Swapping side chains on a nanobody against a plant Gnk2-homologous domain

The target is the Gnk2-homologous domain of cysteine-rich repeat secretory protein 55 from Arabidopsis thaliana.

Target sequence: DSIWQLCNTNSNISASSQVSKNIDSLLATLVSKTPSKGFKTTTSSSYNNKEKVYGLAQCRGDISNTDCSTCIQDAAKKIREVCQNQSDSRILYDFCFLRYSQENF

Starting nanobody, numbered sequentially rather than by an antibody scheme: QLQLVETGGGLVKPGGSLRLSCVVSGFSVSFSAMAWVRQAPGKELEWVSSIIDLLGETYYEDSVKGRFTISTDNAKNTLYLQMSSLKPEDTAVYYCARLRNRGGVVYYDHWGQGTQVTVSS

Predicted structure:
Amino acid sequence: DSIWQLCNTNSNISASSQVSKNIDSLLATLVSKTPSKGFKTTTSSSYNNKEKVYGLAQCRGDISNTDCSTCIQDAAKKIREVCQNQSDSRILYDFCFLRYSQENF
Amino acid sequence: QLQLVETGGGLVKPGGSLRLSCVVSGFSVSFSAMAWVRQAPGKELEWVSSIIDLLGETYYEDSVKGRFTISTDNAKNTLYLQMSSLKPEDTAVYYCARLRNRGGVVYYDHWGQGTQVTVSS
């Protein structure tokens, strides 16, 4: 289970928006790329570099790549379930942390 | 296995300062939600402050805002409470504790043994 979730209610978006689609693309990248080094930042945007979102994933430094991968997968799924209508969202697990936002952080 | 050890309590005059430390083993403070909770003589437990370091979130009970600062040191796996402008009503045993959220229910699952803070003339 997650330890804590934060969905910024000042960042509301529709689930069908291009920003929401860009978040899904960004999370797929974080899921695939974070385990190798335990840390990943990335961005996702539409074709014309609009609706840009920034993302970060981080695993604890003392866990295996497998545990990191499992944690990031679970966190990515959960953050969309609980913060589906927000573009600025954070989630914390025992082993990993995920965040995305339309503002660079 | 899991261990939380508070230190830094003591006797201090009103207006004084103390820094409480909570050294943690068995889990990561920075990947956790952590709290300070106090109990004055004859009173119920009172939440003081919480930190969720990786979320960048700190929270304070109204009576301590501006006087107390919660922080962590990831390298030492240690939680701190910096207390300043201490008042007699801050006299209590201070515990560090780990917060959990299980199925939407927030609770404390591990506690330290506490450290006594006494603010007296």
């Amino acid at each position: 289970d997650s330890i804590w979730q934060l969905c910024n209610t000042n960042s509301n978006i529709s689930a069908s928006s291009q920003v929401s689609k860009n978040i899904d693309s960004l999370l797929a990248t974080l899921v695939s790329k974070t385990p190798s080094k335990g840390f990943k930042t990335t961005t996702s945007s539409s074709y014309n570099n609009k609706e840009k979102v920034y993302g970060l994933a981080q695993c604890r430094g003392d866990i295996s790549n497998t545990d990191c991968s499992t944690c990031i997968q679970d966190a990515a799924k959960k953050i969309r379930e609980v913060c589906q209508n927000q573009s600025d969202s954070r989630i914390l697990y025992d082993f990993c942390f995920l965040r995305y936002s339309q503002e660079n952080f | 296995q899991l261990q939380l050890v508070e230190t830094g309590g003591g006797l201090v005059k009103p207006g004084g300062s103390l820094r409480l430390s909570c050294v943690v083993s068995g889990f990561s403070v920075s990947f956790s939600a952590m709290a300070w909770v106090r109990q004055a003589p004859g009173k119920e437990l009172e939440w003081v402050s919480s930190i969720i370091d990786l979320l960048g979130e700190t929270y304070y009970e109204d009576s301590v805002k501006g006087r107390f600062t919660i922080s962590t040191d990831n390298a030492k796996n240690t939680l701190y409470l910096q207390m300043s402008s201490l008042k007699p009503e801050d006299t209590a045993v201070y515990y560090c504790a780990r917060l959990r959220n299980r199925g939407g229910v927030v609770y404390y699952d591990h506690w330290g043994q506490g450290t006594q803070v006494t603010v007296s003339s």

All structures and binding changes here are computed predictions, not lab measurements.

1. Does the L99H variant retain, exceed or fall short of the starting nanobody's binding? Prediction: it falls short. Leu99, in the binder's CDR3, only grazes target Ile3, yet with histidine the nanobody has no reliable placement. A polar ring may be unwelcome here, but so light a contact explains little.

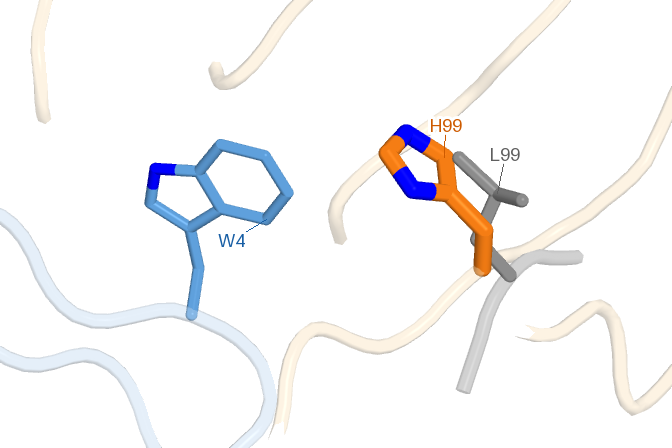
L99H beside target Trp4, with the old side chain in gray, the new one in orange and target residues in blue. These views use one predicted model apiece and draw its polar contacts as dashes; only those that persist from model to model count as bonds in the text.

2. Would F31S help or hurt the interaction with the target? Prediction: it hurts. Phe31 in CDR1 rests against target Gln58, Cys59, Arg60, Phe95 and Cys96. Small, polar serine probably leaves most of that patch uncovered, and no dependable complex emerges.

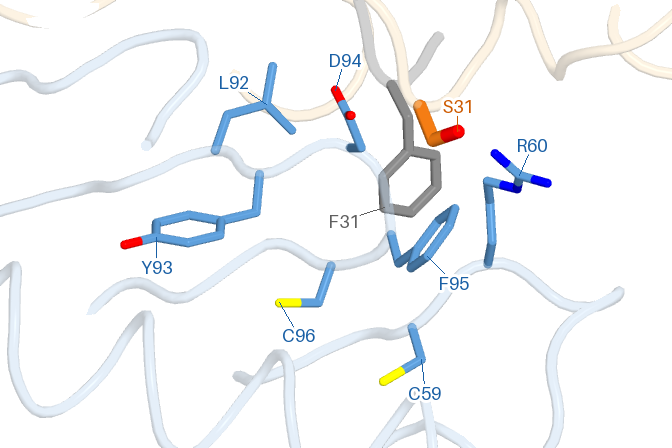
F31S among target Cys59, Arg60 and Leu92 through Cys96.

3. How does F31V look for binding? Prediction: poor, with weaker binding. Valine keeps binder position 31 hydrophobic, but the variant's docking is uncertain. Greasiness alone seems insufficient, since a short, branched side chain cannot span the surface that a phenyl ring covers.

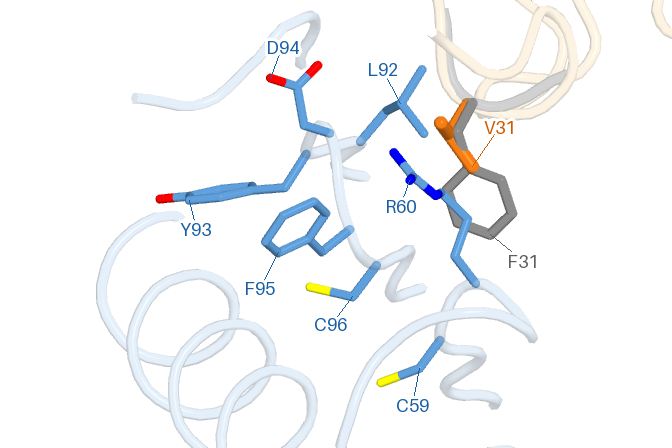
F31V overlaid on the parent pose, near target Arg60, Phe95 and Cys96.

4. Does L54T/N101D raise, lower or preserve binding? Prediction: it lowers it. Leu54 in CDR2 lies against target Leu92 and Phe97, while Asn101 in CDR3 brushes target Ser2, Ile3 and Gln5. The variant cannot be placed with confidence. Either the lost hydrophobic bulk or the added charge could be responsible.

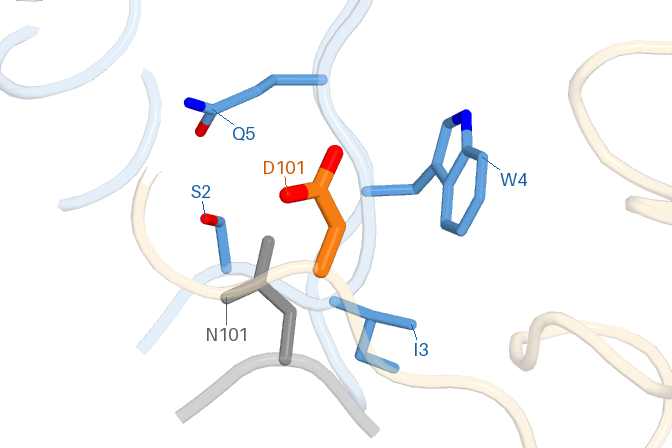
N101D beside target Ser2, Ile3, Trp4 and Gln5.

5. Does S32D/R100T match, exceed or fall short of the parent sequence's binding? Prediction: it exceeds it. Locally, both swaps look costly. Binder Ser32 skims target Leu92, whereas Asp32 sits near the like charge of target Asp94. Binder Arg100 touches Ile3 and forms a salt bridge with Asp94, whereas Thr100 hardly reaches the target's Ser2 and Trp4. Binder Leu55 also loses target Phe97, and binder Glu57 loses its salt bridge to target Arg90. However, binder Asn101 gains hydrogen bonds to target Ser2 and the Ile3 backbone, so a better-seated CDR3 may outweigh the losses. Neither swap can be credited alone, and both enter the parent sequence.

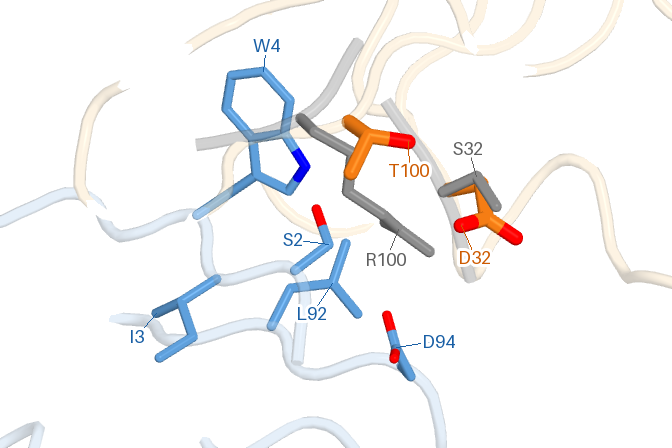
S32D/R100T with target Ser2, Ile3, Trp4, Leu92 and Asp94.

6. Would T100I/N101I help or hurt the interaction? Prediction: it hurts badly. Binder Thr100 makes little contact, but Asn101 now hydrogen bonds to target Ser2 and Ile3 and leans on Trp4. An isoleucine side chain cannot hydrogen bond, which may be why the variant finds no convincing fit, though the swap at 100 could contribute.

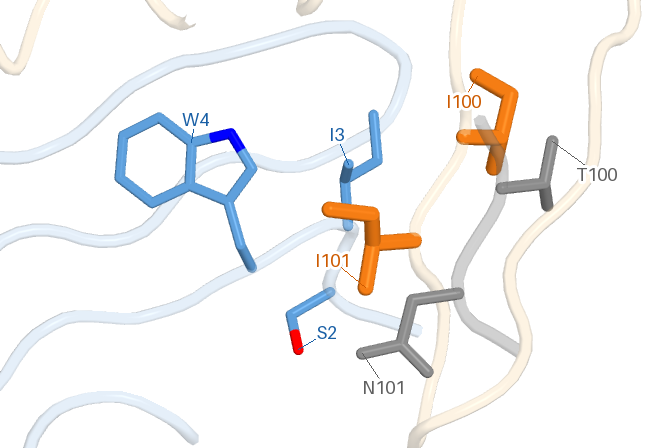
T100I/N101I next to target Ser2, Ile3 and Trp4.

7. How does L55V look for binding? Prediction: very poor, with a steep drop. Leu55 in CDR2 nestles against target Trp4, Gln5 and Arg90, and its backbone hydrogen bonds to Arg90. Valine is shorter and branches closer to the backbone, so it probably cannot fill the same space. Its own contacts remain unresolved.

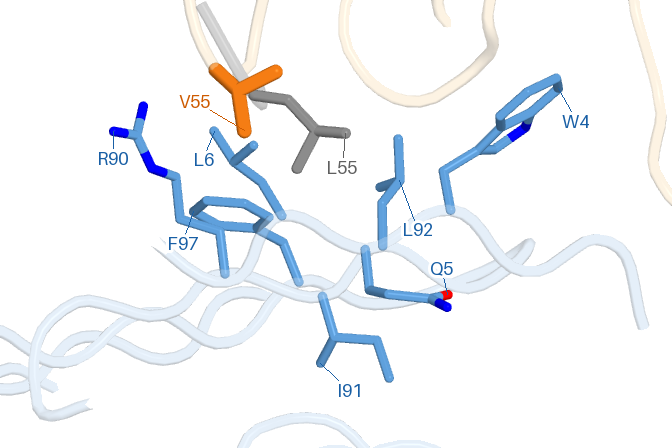
L55V overlaid on the parent pose, near target Trp4, Gln5 and Arg90.

8. Does D32G/N101D raise, lower or preserve binding? Prediction: it lowers it sharply. Glycine removes the binder's negative charge near target Asp94, yet no trustworthy arrangement results. Aspartate at 101 lacks the amide that lets asparagine donate a hydrogen bond to the target's Ile3 backbone. That is a plausible cause, although glycine may also loosen CDR1.

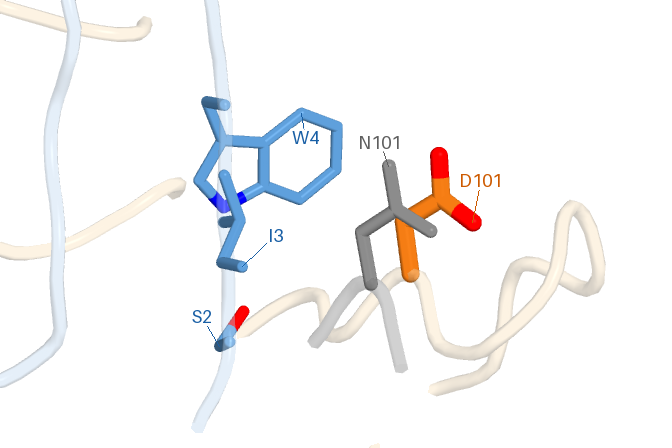
N101D overlaid on the parent pose, beside target Ser2, Ile3 and Trp4.

9. Does L55V/N101R retain, exceed or fall short of the parent sequence's binding? Prediction: it falls far short. The swaps alter both the binder's packing near target Arg90 and its hydrogen-bonding residue at target Ser2 and Ile3, leaving the docking unclear. L55V is already very damaging alone, so this says little about arginine at 101.

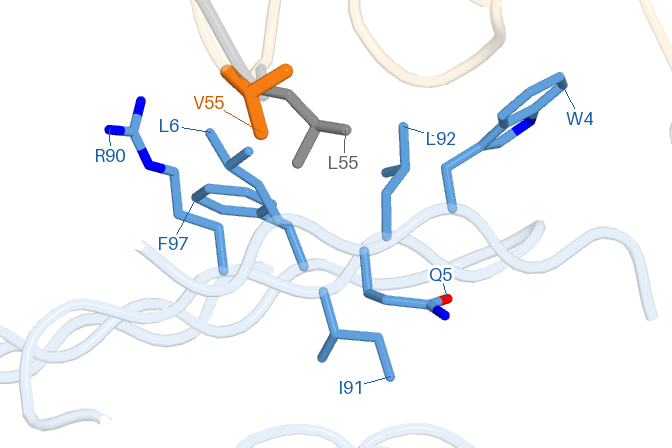
L55V overlaid on the parent pose, with target Trp4, Arg90 and Phe97.

10. Would F31Y help or hurt the interaction? Prediction: it hurts a great deal. Binder Phe31 here contacts target Gln58, Cys59, Arg60, Leu92, Phe95 and Cys96. Tyrosine adds only a hydroxyl, but the nanobody no longer has a well-defined position. The hydroxyl may crowd the site or be buried without a hydrogen-bond partner.

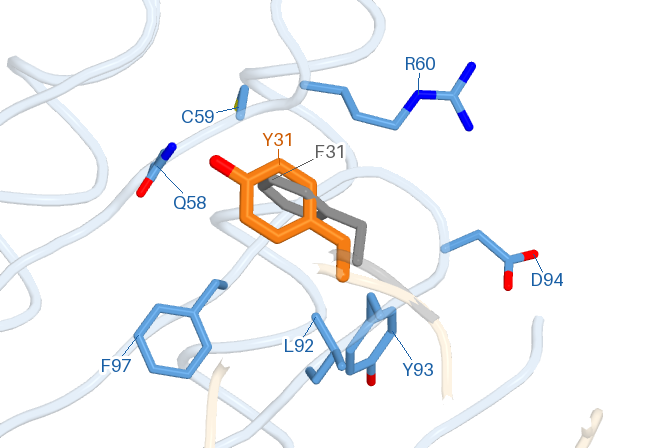
F31Y overlaid on the parent pose, near target Gln58, Cys59, Arg60 and Leu92.

11. How does E57V look for binding? Prediction: promising, as binding improves. Glu57 in CDR2 lies against target Leu6 and has already lost its salt bridge to target Arg90. Valine touches Leu6 only lightly, so extra packing does not explain the gain. Removing an unpaired charge beside a hydrophobic residue might. Val57 joins the parent sequence.

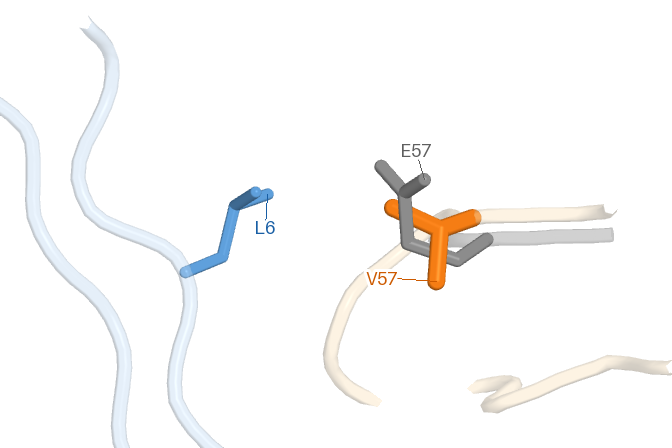
E57V beside target Leu6.

12. Does V29I/A33G raise, lower or preserve binding? Prediction: it lowers it greatly. In CDR1, Val29 has no consistent target contact, while Ala33 sits against target Trp4. The variant yields no reliable complex. Glycine removes the contacting methyl group and adds flexibility, though a bulkier residue at 29 could also disturb the loop.

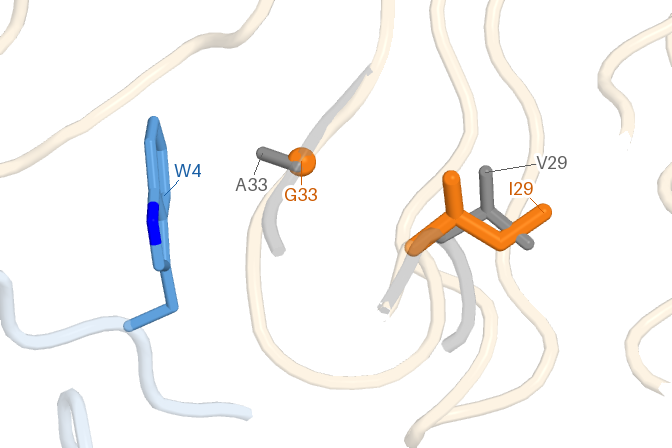
V29I/A33G overlaid on the parent pose, with target Trp4.

13. Does F31W/T100R match, exceed or fall short of the parent sequence's binding? Prediction: it exceeds it. Binder Trp31 keeps phenylalanine's contacts with target Gln58, Arg60, Leu92, Phe95 and Cys96 and, relative to this parent, adds Cys59 and Phe97. Binder Arg100 replaces threonine's glancing contacts with packing against target Ser2 and a restored salt bridge to Asp94. Broader aromatic coverage and charge pairing could each help, and both swaps pass into the parent sequence.

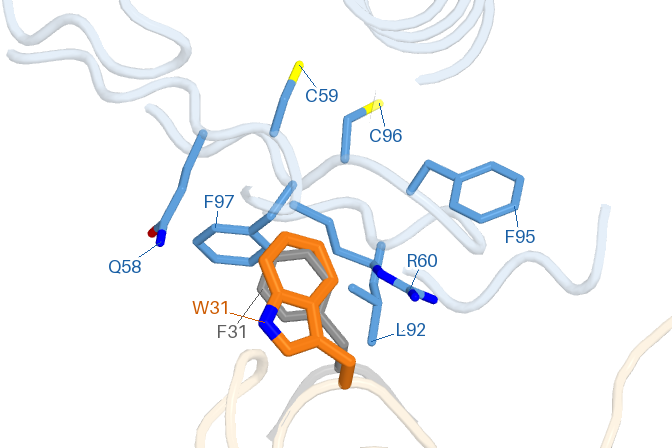
F31W among target Gln58, Cys59, Arg60, Leu92 and Phe95 through Phe97.

14. Would L54I/L55F help or hurt the interaction? Prediction: it hurts severely. Binder Ile54 still meets target Leu92 and Phe97, and Phe55 keeps leucine's contacts while adding target Leu6, Ile91, Leu92 and Phe97. Binder Trp31 even gains hydrogen bonds to the target backbone at Tyr93 and Asp94. But binder Val57 loses Leu6, and Arg100 shifts from target Ser2 to Ile3 and loses its salt bridge. The new side chains may push the nanobody out of register, a reminder that more contacts need not mean a better fit.

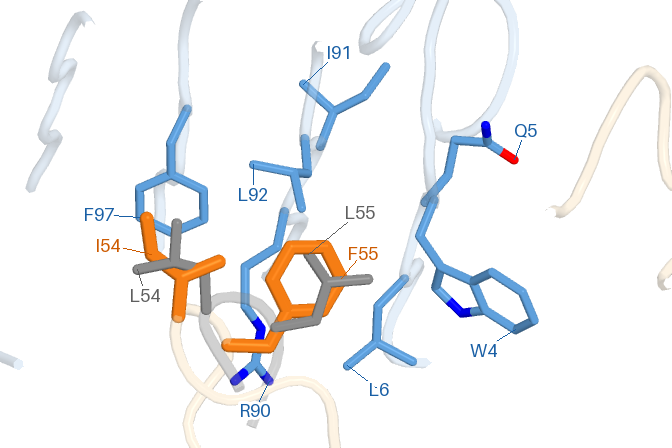
L54I/L55F with target Trp4, Leu6, Arg90, Leu92 and Phe97.

15. How does L55Y/R102S look for binding? Prediction: very poor, as binding deteriorates markedly. Tyrosine puts a large ring where binder Leu55 fits against target Trp4, Gln5 and Arg90, and serine replaces the CDR3 arginine that touches target Asp1. With no credible placement to inspect, crowding at 55 and lost reach at 102 both remain possible causes.

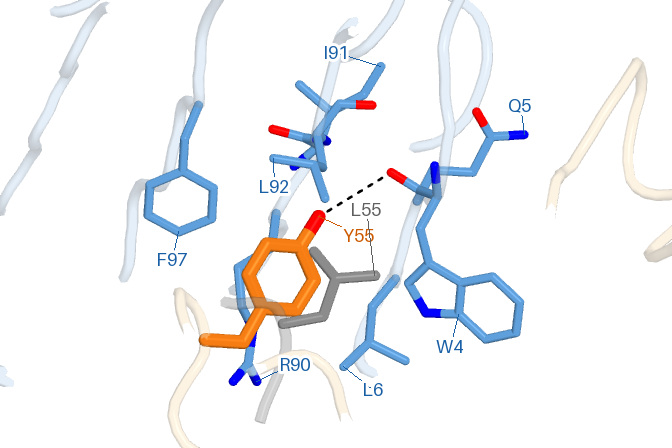
L55Y near target Trp4, Gln5, Arg90 and Phe97.

16. Does R100Y/R102Y raise, lower or preserve binding? Prediction: it lowers it substantially. Binder Tyr100 still rests on target Ser2 but cannot form the salt bridge to Asp94, and Tyr102 only brushes target Asp1. Both arginines lie by acidic target residues, so losing their positive charge is a likely cost.

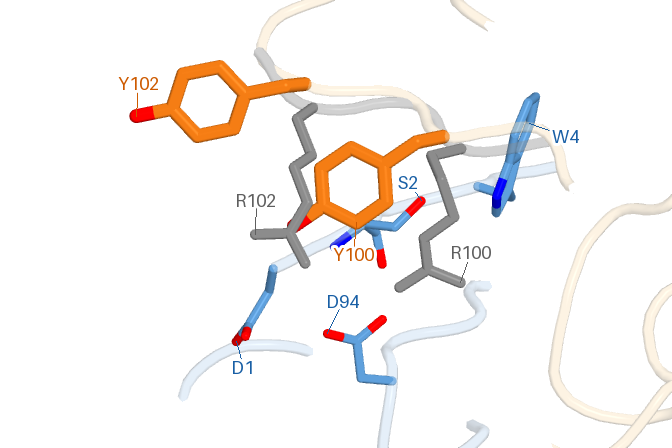
R100Y/R102Y with target Asp1, Ser2, Trp4 and Asp94.

17. Does L54P/R102K retain, exceed or fall short of the parent sequence's binding? Prediction: it falls well short. Binder Pro54 keeps target Leu92 and Phe97, but Lys102 lets go of target Asp1 despite its positive charge. Binder Trp31 trades target Gln58 and Cys59 for hydrogen bonds to the Tyr93 and Asp94 backbone, and binder Leu55 trades Gln5 for Leu92. Proline may reshape CDR2, or lysine may lack arginine's reach.

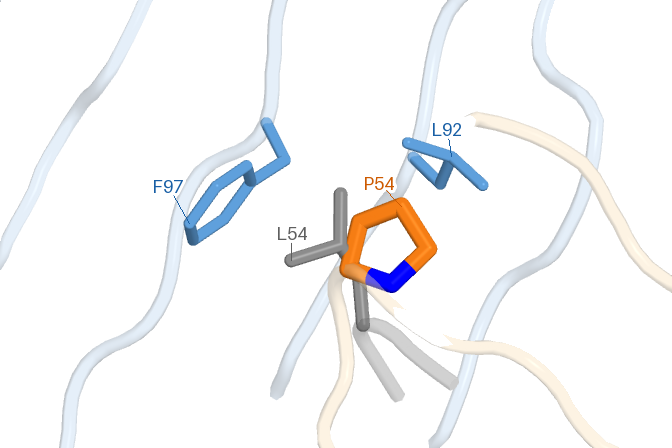
L54P beside target Leu92 and Phe97.

18. Would S28T help or hurt the interaction? Prediction: neither, really. This CDR1 position makes no lasting target contact with either side chain, which probably explains its tolerance. Binder Arg102 picks up a contact with target Ser2 to no clear benefit, and the parent sequence keeps serine.

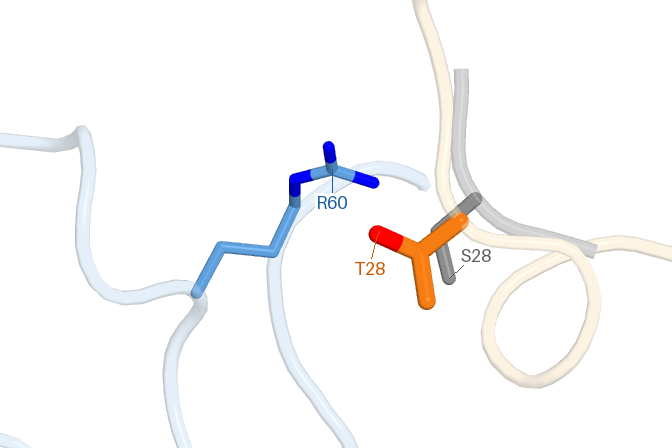
S28T with target Arg60.

19. How does L55E look for binding? Prediction: very poor, with much weaker binding. Glutamate might seem a natural partner for target Arg90, but the variant has no clear binding position. Binder Leu55 also lies against target Trp4 and Gln5, and a carboxylate is probably costly to bury in place of that hydrophobic side chain.

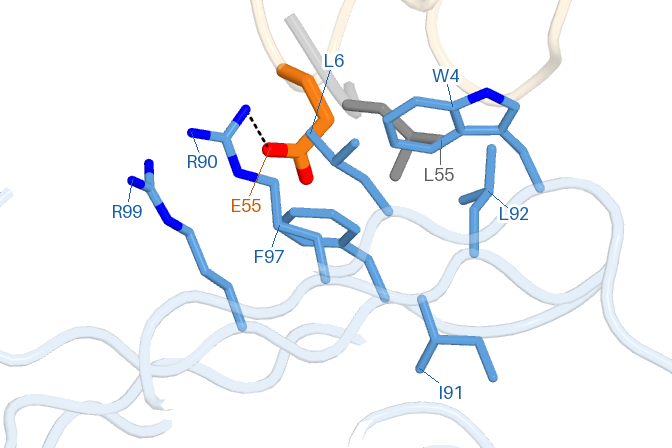
L55E among target Trp4, Leu6, Arg90, Phe97 and Arg99.

The best design overall is variant 13, which carries F31W/S32D/E57V relative to the start, with Arg100 swapped out and later restored. It is predicted to bind far better than the starting nanobody, with moderate confidence in the modelled interface.

Final sequence: QLQLVETGGGLVKPGGSLRLSCVVSGFSVSWDAMAWVRQAPGKELEWVSSIIDLLGVTYYEDSVKGRFTISTDNAKNTLYLQMSSLKPEDTAVYYCARLRNRGGVVYYDHWGQGTQVTVSS

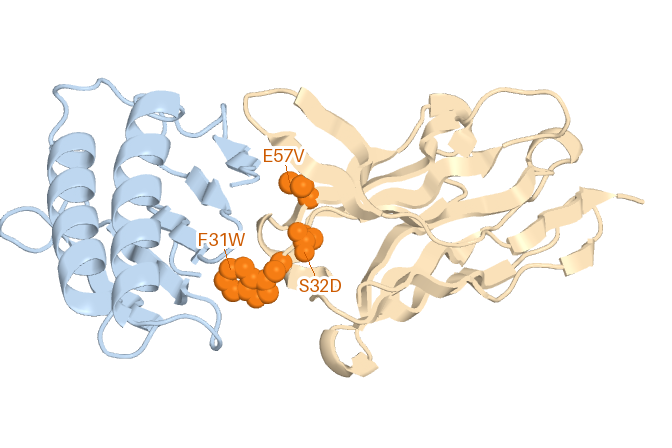
The final complex, with the target in pale blue, the binder in pale orange and side chains that differ from the start as orange spheres.

So what does this target want? At binder position 31, the predictions favor a large aromatic side chain covering the target patch around Arg60, Leu92 and Phe95. Phenylalanine serves, and tryptophan features in the best design, although it arrives together with Arg100. Serine, valine and tyrosine all fare worse than phenylalanine.

In CDR2, they favor leucine at 55, against target Trp4, Gln5 and Arg90. Valine and glutamate are strongly disfavored there, as are the paired swaps that introduce a ring. Leu54 covers target Leu92 and Phe97 and seems worth keeping, though it is never changed alone. At 57, valine is preferred to a glutamate that has lost its salt bridge.

In CDR3, the favored design uses Asn101 to hydrogen bond with target Ser2 and Ile3, and Arg100 and Arg102 to meet target Asp94 and Asp1. Every variant that replaces Asn101 or Arg102 has weaker predicted binding, always alongside another swap. Target Trp4 is the hub, surrounded by binder Ala33, Ile52, Leu55, Leu99, Asn101 and Val106. The predictions favor keeping that cluster snug and mostly hydrophobic, and avoiding new charge, gaps or extra bulk within it.